The target is the transcription regulator PadR N-terminal domain-containing protein from the Terrabacteria group.

Target sequence: MTLPNPLEEVSGGLPRSFLRSCLLLLIAEKPSYGYDLQEGLNALGMVNADPGGLYRTLRSMEHDGLVASVWDSSEVGPPRRVYSLTEDGMDWLHAWAGAHAETRRILGSFLERYADVDASKPL

Starting nanobody, numbered sequentially along the chain: QLQLVESGGGLVQAGGSMRLSCAASGTDFDTSIGWHRQAPGKQRELVAKILLSYPKYDDSVKGRFTISRDNTKNTVYLQMNSLKVEDTAVYYCAAKVFGGGARYYWGQGTQVTVSS

Backbone model:
């Protein structure tokens, strides 16, 4: 029997602003191709981003100056876009990482209080 | 349309303090707002900027200047302490707005003069 992971089951409902944050984080860890970013998003629990939505978001981020891309033809096969962070992209990532840390603190308080309610209700 | 209005400049003695204000209309939380300065004969340089609650400072002002944001008033403040004669410049409020392509907005500038 496989027990569900509640965070993974609801992670697809996360807001669009979190998608930008996750993409900036993944690109900050290493310059990345779009396919690798889709895989990285899935690993972070972002399973609701379709491939078209991912590439539209990356183009928007590039248009805003948060990332830069170049064509890389050094690998076998067709050329692929490699994304890297700009200085503005790193600043944006730092700012939103701080906002997410505050969200985690609030969610922690919520879950502690919920656990008290749940402990008083038998199945 | 974003509009930026600076205030708070003027004359101050070295070692003194001054607060600049930038009233920003039409902003949202995803706007980087900050201050640049231009001394006579020099190029305009970043002093400080803030995005959400994340500030960034030029090394020449770290520890002396503090940038902060009051979202209820749509205003960004630059608190300048321990002022030096080399801080004399025209200070410009500037904003970078993300979304739909990066757009830059500048205020008209306010003179800060630090006398010895």
């Amino acid at each position: 029997m496989t027990l569900p992971n509640p965070l993974e089951e609801v992670s697809g409902g996360l807001p669009r602003s979190f998608l930008r944050s996750c993409l900036l984080l993944l690109i900050a860890e290493k310059p990345s191709y779009g396919y690798d970013l889709q895989e990285g998003l899935n690993a972070l629990g972002m399973v609701n981003a379709d491939p078209g939505g991912l590439y539209r978001t990356l183009r928007s981020m590039e248009h805003d100056g948060l990332v830069a891309s170049v064509w890389d033809s050094s690998e076998v096969g067709p050329p692929r876009r490699v994304y890297s962070l700009t200085e503005d992209g790193m600043d944006w990532l730092h700012a939103w990482a701080g906002a997410h840390a505050e969200t985690r603190r609030i969610l922690g308080s919520f879950l502690e209080r919920y656990a008290d309610v749940d402990a008083s209700k038998p199945l | 349309q974003l509009q930026l209005v600076e205030s708070g400049g003027g004359l101050v003695q070295a070692g003194g303090s001054m607060r600049l204000s930038c009233a920003a209309s039409g902003t949202d939380f995803d706007t980087s707002i900050g201050w640049h300065r231009q001394a006579p004969g020099k190029q305009r340089e970043l002093v400080a900027k803030i995005l959400l609650s994340y500030p960034k400072y030029d090394d020449s002002v770290k520890g002396r200047f503090t940038i902060s944001r009051d979202n209820t008033k749509n205003t960004v403040y630059l608190q300048m302490n321990s002022l030096k004669v080399e801080d004399t410049a025209v200070y410009y409020c500037a904003a970078k707005v993300f979304g739909g392509g990066a757009r830059y907005y500048w205020g008209q500038g306010t003179q800060v003069t630090v006398s010895s």

All structures and binding effects described here are computed, not measured.

## Mutant 1

The binder takes three substitutions: leucine 52 to valine, glycine 100 to tryptophan and glycine 101 to tyrosine. Together they are predicted to weaken binding greatly, with no reliable complex. In the starting design, which remains the incumbent, Leu52 rests on target Ala95 and Trp96, Gly100 grazes target His63 and Asp64, and the Gly101 backbone hydrogen-bonds to that aspartate. Valine may reach less far, and two large rings may distort the binder's CDR3 loop.

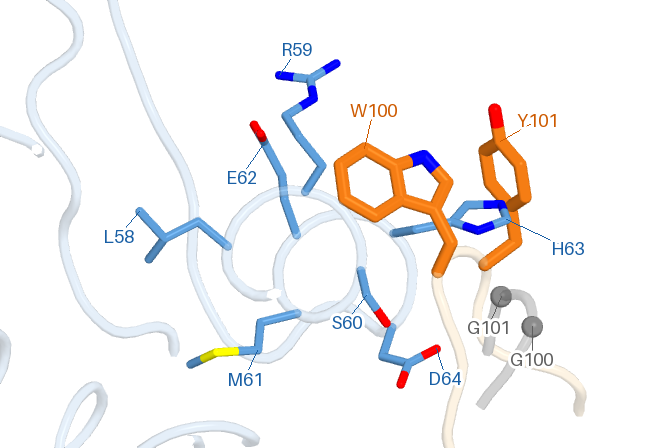
Glycine 100 to tryptophan and glycine 101 to tyrosine on the incumbent's pose, with old residues gray, new ones orange and target Leu58 through Asp64 blue. These views use one predicted model apiece and draw its polar contacts as dashes; the text follows the consensus of the predictions, so the two can differ.

## Mutant 2

Changing phenylalanine 29 to aspartate and tyrosine 54 to phenylalanine is predicted to strengthen binding, making this the incumbent. Position 29 largely releases target Trp96, while the ring at 54 stays against target Asp91, His94 and Ala95. Elsewhere, binder Leu51 trades target Ala95 for Asp91, Leu52 gains target Trp92, and Phe98 gains target Arg20. This resettling may explain the benefit, though neither substitution is isolated.

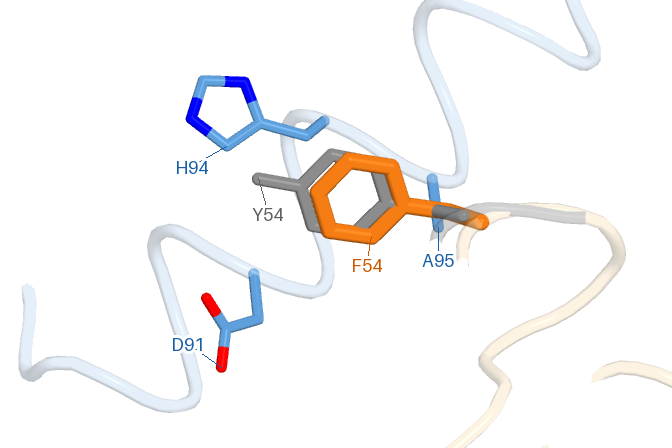
Tyrosine 54 to phenylalanine, beside target Asp91, His94 and Ala95.

## Mutant 3

Aspartate 30 to leucine, in CDR1, is predicted to weaken binding sharply. The aspartate only brushes target Ser17, Trp92 and Trp96, so its contacts do not explain why the mutant cannot be placed reliably.

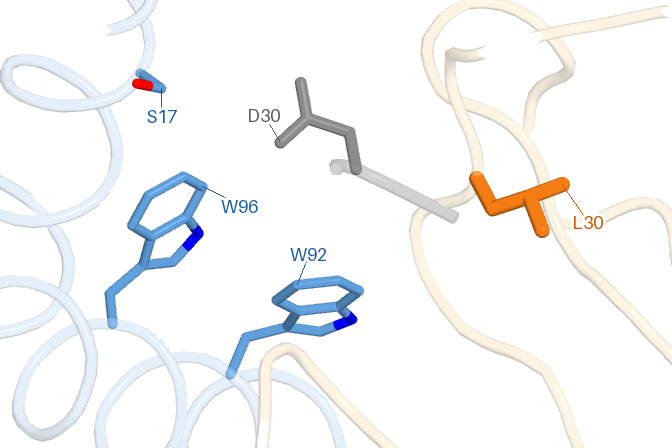
Aspartate 30 to leucine on the incumbent's pose, near target Ser17, Trp92 and Trp96.

## Mutant 4

With leucine 51 to tryptophan, in CDR2, binding is predicted to weaken greatly. Leu51 fits against target Asp91 and Trp92, whereas the mutant finds no convincing orientation. The indole ring is probably too bulky to sit against this helix.

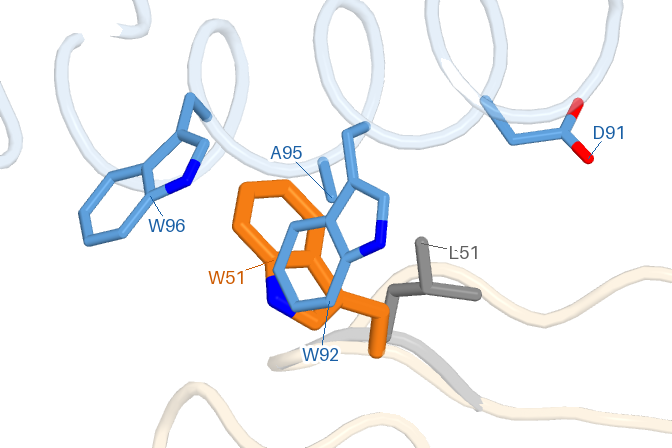
Leucine 51 to tryptophan on the incumbent's pose, beside target Asp91, Trp92, Ala95 and Trp96.

## Mutant 5

Leucine 51 to glutamine, paired with glycine 101 to asparagine, is predicted to weaken binding severely, leaving the complex uncertain. Glutamine brings a polar amide where leucine meets target Trp92, and asparagine may disturb the backbone hydrogen bond to target Asp64. Either could be responsible.

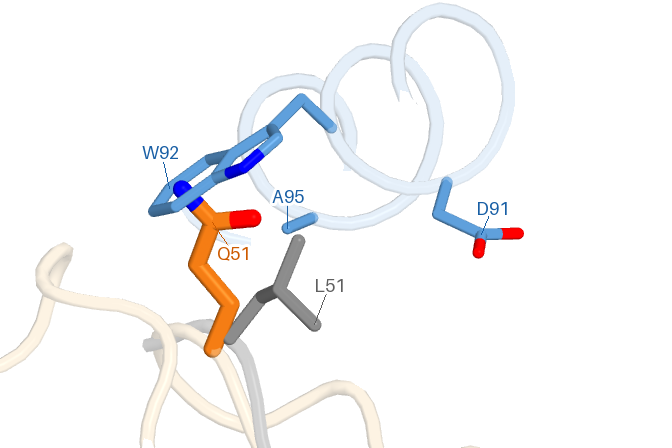
Leucine 51 to glutamine on the incumbent's pose, beside target Asp91, Trp92 and Ala95.

## Mutant 6

Changing phenylalanine 98 to aspartate and glycine 101 to serine is predicted to weaken binding. A ring lying against target Arg20, Asp64 and Leu66 becomes a negative charge near Asp64, which probably repels it. Binder positions 99 and 101 both lose their backbone hydrogen bonds to that residue, and Ser101 merely grazes target His63.

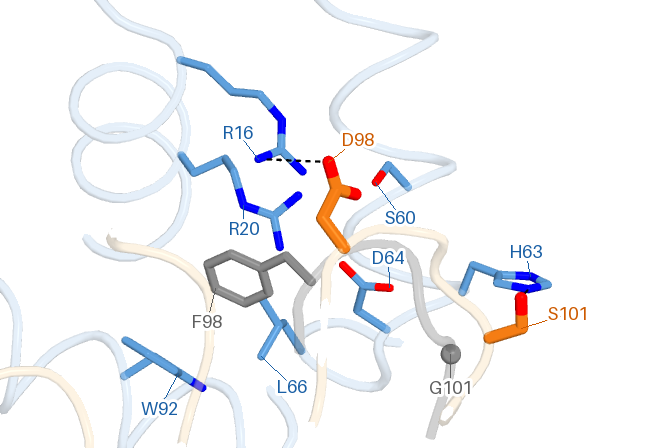
Phenylalanine 98 to aspartate and glycine 101 to serine, near target Arg20, His63, Asp64 and Leu66.

## Mutant 7

This mutant combines aspartate 30 to isoleucine with leucine 52 to isoleucine, and is predicted to weaken binding greatly. In the incumbent, Asp30 makes only glancing contact, while Leu52 covers target Trp92, Ala95 and Trp96. No dependable structure emerges to show which substitution does the harm.

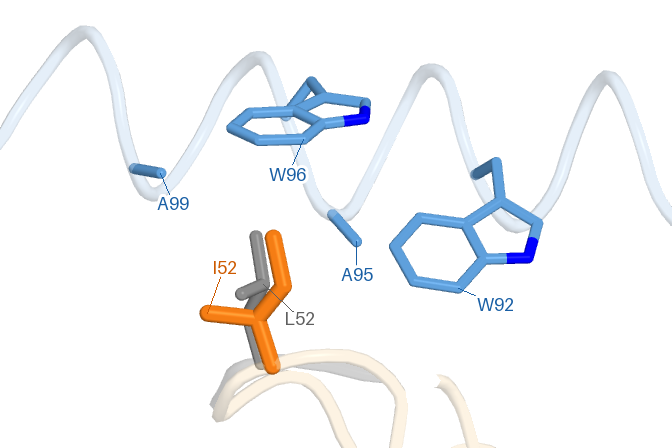
Leucine 52 to isoleucine, beside target Trp92, Ala95, Trp96 and Ala99.

## Mutant 8

Lysine 49 to serine, phenylalanine 54 to tyrosine and glycine 99 to lysine are together predicted to strengthen binding, and all three pass into the incumbent. Ser49 gives up salt bridges to target Asp88 and Asp91, while Tyr54 keeps the same neighbors. Binder positions 99 and 101 lose their hydrogen bonds to target Asp64. Binder Phe98 shifts from target Arg20 and Asp64 toward Asp88, and Leu51 regains target Ala95. These mixed changes do not readily explain the gain.

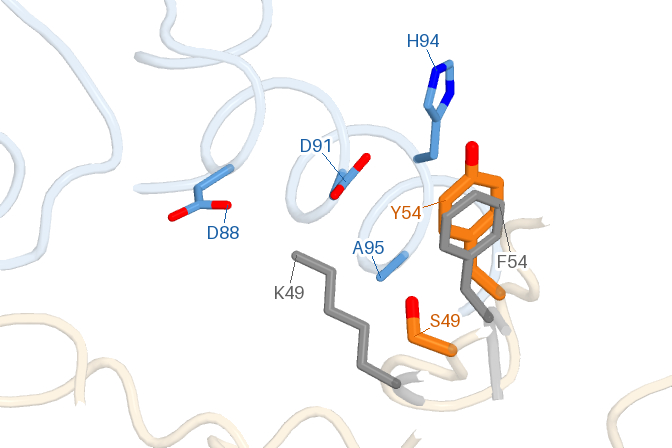
Phenylalanine 54 to tyrosine and lysine 49 to serine, near target Asp88, Asp91, His94 and Ala95.

## Mutant 9

Returning lysine 99 to glycine is predicted to weaken binding, so the lysine appears useful in its own right. Both residues only skim target Asp64, and the mutant even recovers the Gly101 hydrogen bond to it. Lysine's advantage may instead be longer-range attraction to this acidic surface.

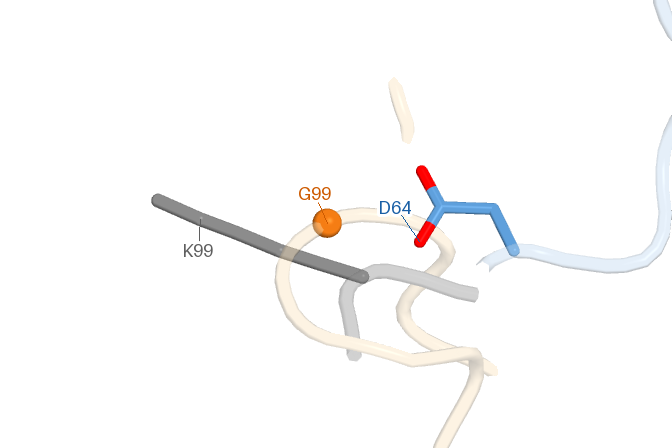
Lysine 99 to glycine, beside target Asp64.

## Mutant 10

Binding is predicted to weaken when phenylalanine 98 to leucine, lysine 99 to glycine and tyrosine 104 to glutamate are combined. Leu98 leaves target Asp88, keeps Trp92 and adds Asp64, Leu66 and Trp96. Gly99 hydrogen-bonds to target Asp64, and position 104 makes no lasting contact either way. The missing lysine and looser packing by binder Leu51 and Leu52 may outweigh the new contacts.

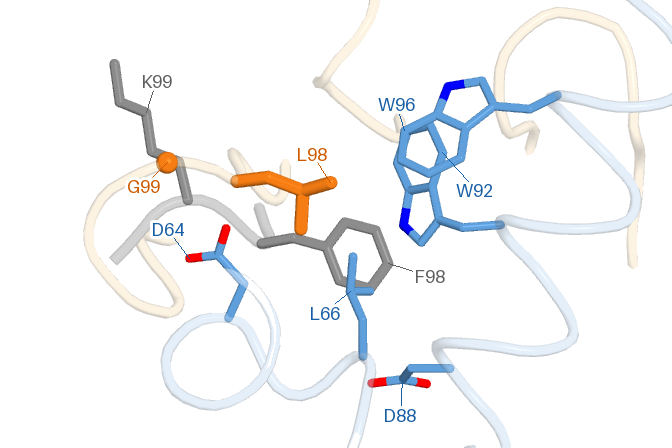
Phenylalanine 98 to leucine and lysine 99 to glycine, near target Asp64, Leu66, Asp88, Trp92 and Trp96.

## Mutant 11

Leucine 51 to threonine is predicted to weaken binding. Leucine spans target Asp91, Trp92 and Ala95, but threonine reaches only the alanine, and binder Leu52 also loses target Trp92. New CDR3 hydrogen bonds apparently cannot compensate. Read alongside the tryptophan mutant, this suggests that position 51 suits a medium-sized nonpolar side chain.

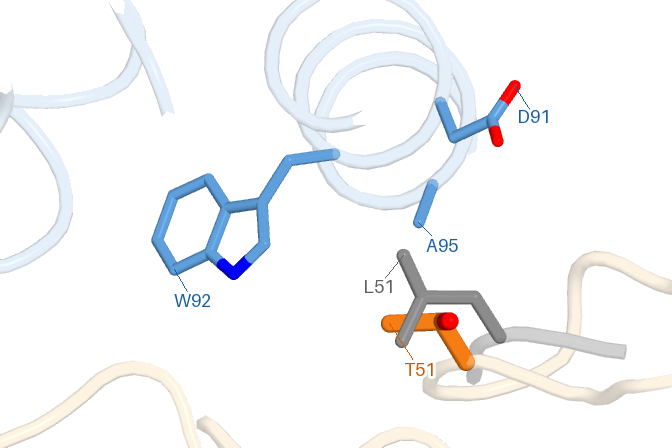
Leucine 51 to threonine, beside target Asp91, Trp92 and Ala95.

## Mutant 12

Phenylalanine 98 to leucine and lysine 99 to glycine, now with Tyr104 intact, are predicted to weaken binding. Leu98 exchanges target Asp88 and Trp92 for Asp64, which position 99 still only brushes. Binder Leu52 loses target Trp92, and Gly100 loses its hydrogen bond to target Asp64. Because removing Lys99 is costly by itself, leucine's share is unclear.

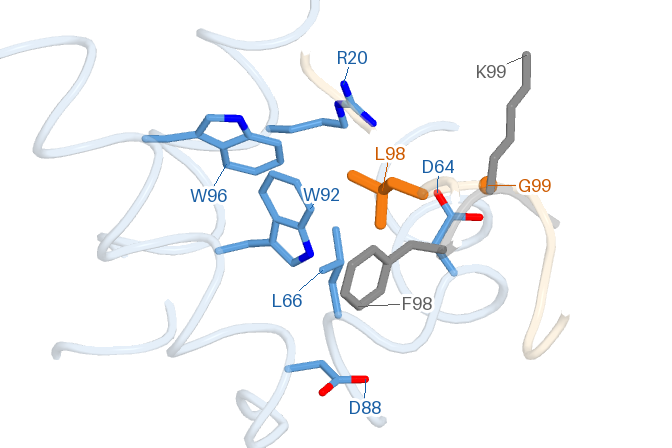
Phenylalanine 98 to leucine and lysine 99 to glycine, near target Arg20, Asp64, Asp88 and Trp92.

## Mutant 13

Changing lysine 56 to arginine and lysine 96 to leucine is predicted to weaken binding drastically, with no credible docking. Lys56 forms salt bridges with target Glu87 and Asp91, and Lys96 with target Asp88. Arginine preserves the charge and leucine removes it, making position 96 the likelier, though unproven, cause.

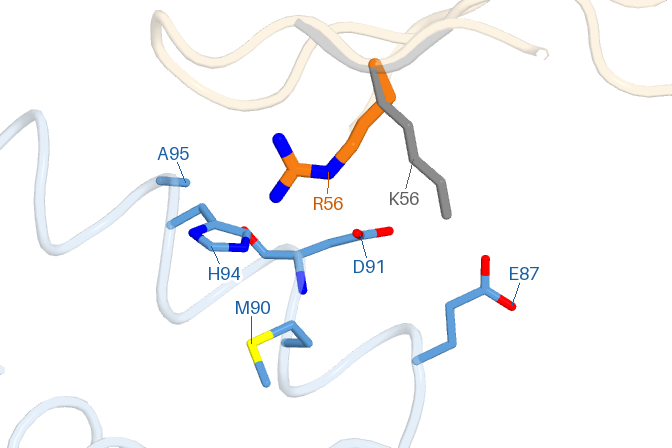
Lysine 56 to arginine on the incumbent's pose, near target Glu87, Asp91 and His94.

## Mutant 14

On its own, leucine 52 to isoleucine is predicted to weaken binding. The side chain keeps target Ala95 but moves from Trp92 to Trp96, and binder Leu51 loses target Asp91. Since the two amino acids are isomers, shape is the probable issue: isoleucine branches closer to the backbone.

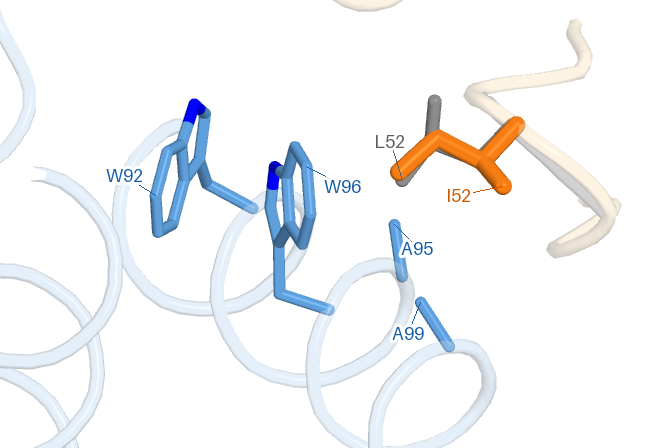
Leucine 52 to isoleucine, with target Trp92, Ala95, Trp96 and Ala99.

## Mutant 15

Aspartate 30 to asparagine, lysine 56 to asparagine and glycine 100 to leucine are jointly predicted to weaken binding greatly. Position 30 still grazes target Trp92, and position 100 retains its backbone hydrogen bond to target Asp64. Asn56, however, replaces salt bridges to target Glu87 and Asp91 with a hydrogen bond to the latter. Lost charge pairing is a plausible cause, but it is not isolated.

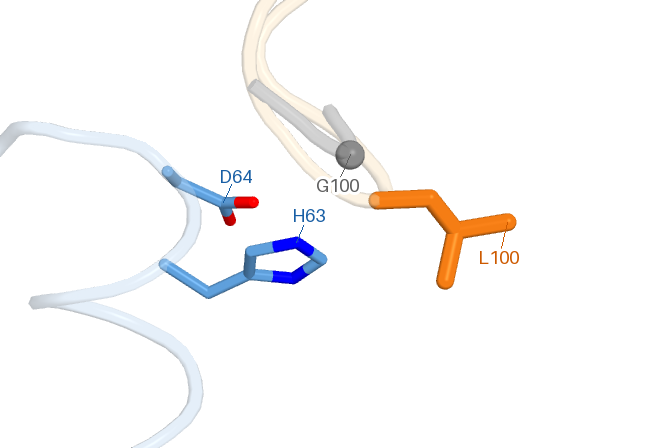
Glycine 100 to leucine, beside target His63 and Asp64.

## Mutant 16

Lysine 96 to glutamate is predicted to weaken binding severely, and the binder can no longer be positioned with confidence. Reversing the charge presumably turns the salt bridge with target Asp88 into repulsion, consistent with the earlier mutant carrying leucine here.

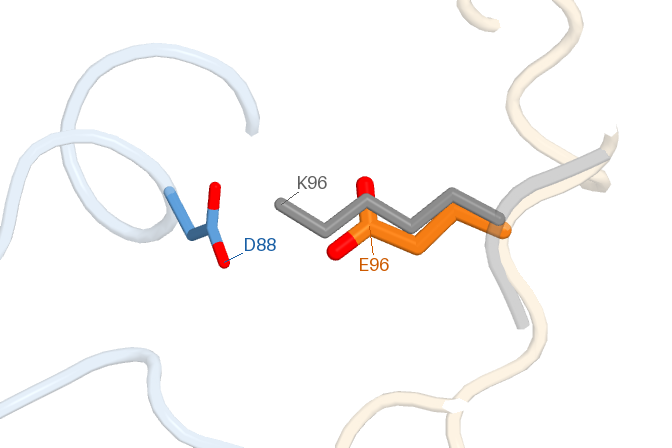
Lysine 96 to glutamate on the incumbent's pose, beside target Asp88.

## Mutant 17

Aspartate 30 to tryptophan is predicted to strengthen binding, and the mutant becomes the incumbent. Where aspartate hardly reaches target Trp92, the indole nestles against target Arg20, Leu24, Leu66, Trp92 and Trp96. Binder Phe98 adds a backbone hydrogen bond to target Arg20, and Asp29 settles against target Trp96. A broad aromatic ring seems to fill this largely nonpolar patch. Leucine fares poorly here in an earlier incumbent, so hydrophobicity alone may be insufficient.

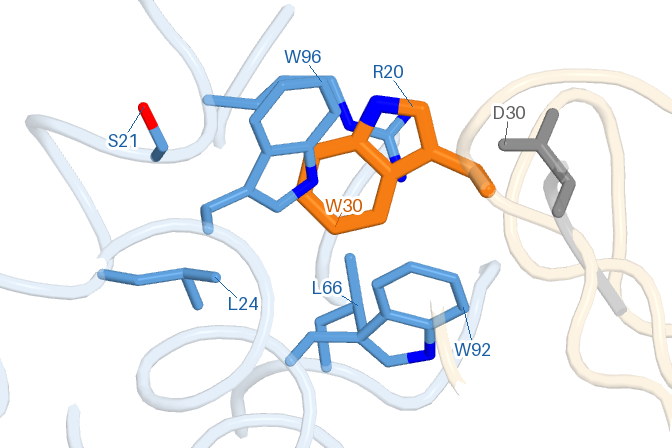
Aspartate 30 to tryptophan, with target Arg20, Ser21, Leu24, Leu66, Trp92 and Trp96.

## Mutant 18

With leucine 51 to isoleucine, tyrosine 54 to arginine and phenylalanine 98 to leucine, binding is predicted to weaken. Ile51 adds target Ala95, and Arg54 keeps target His94 and Ala95. Leu98 gains target Asp64 but loses Asp88 and the hydrogen bond to Arg20, which binder Lys99 also leaves. Those losses may matter, although the three effects cannot be separated.

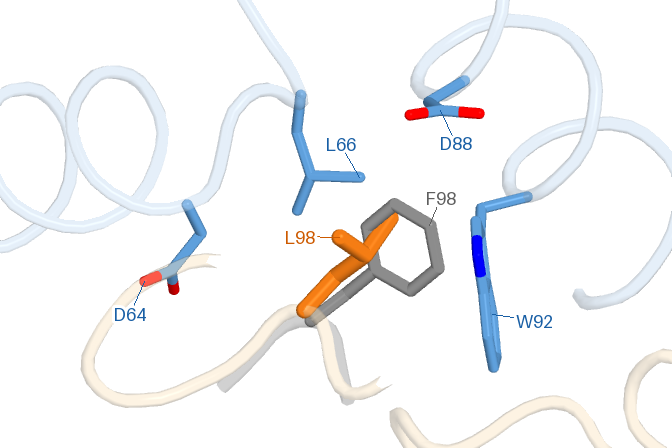
Phenylalanine 98 to leucine, near target Asp64, Leu66, Asp88 and Trp92.

## What the target wants

Mutant 17 is the best design overall and is predicted to bind far more strongly than the start, with a confidently modelled interface. It carries forward Asp29, Trp30, Ser49 and Lys99.

Final sequence: QLQLVESGGGLVQAGGSMRLSCAASGTDDWTSIGWHRQAPGKQRELVASILLSYPKYDDSVKGRFTISRDNTKNTVYLQMNSLKVEDTAVYYCAAKVFKGGARYYWGQGTQVTVSS

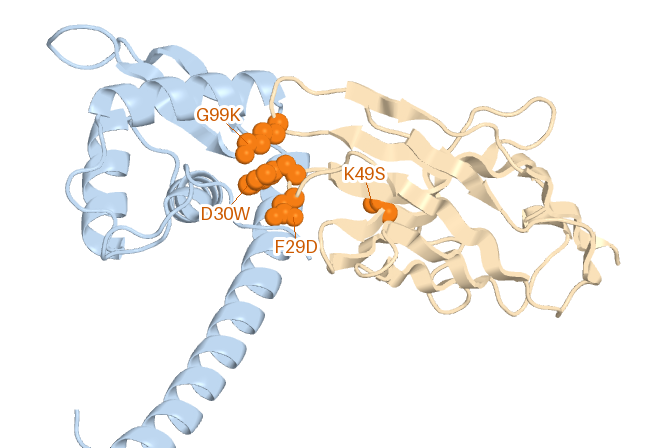
The final complex, with the target pale blue, the binder pale orange and side chains that differ from the start as orange spheres.

The predictions favor a binder that surrounds target Trp92 and its nonpolar neighbors with closely fitting side chains: tryptophan at 30, leucines at 51 and 52, and probably phenylalanine at 98. Either tyrosine or phenylalanine at 54 can rest on target His94 and Ala95.

Around that core, they favor positive charge, with binder Lys96 paired to target Asp88, Lys56 paired to target Asp91, and another lysine at 99. Glycines at 100 and 101 are the safest choice beside target Asp64, although their replacements are tested only in combination. The changes to avoid are acidic residues at binder positions 96 and probably 98, loss of the lysines at 56, 96 or 99, and departures from leucine's size and shape at 51 and 52.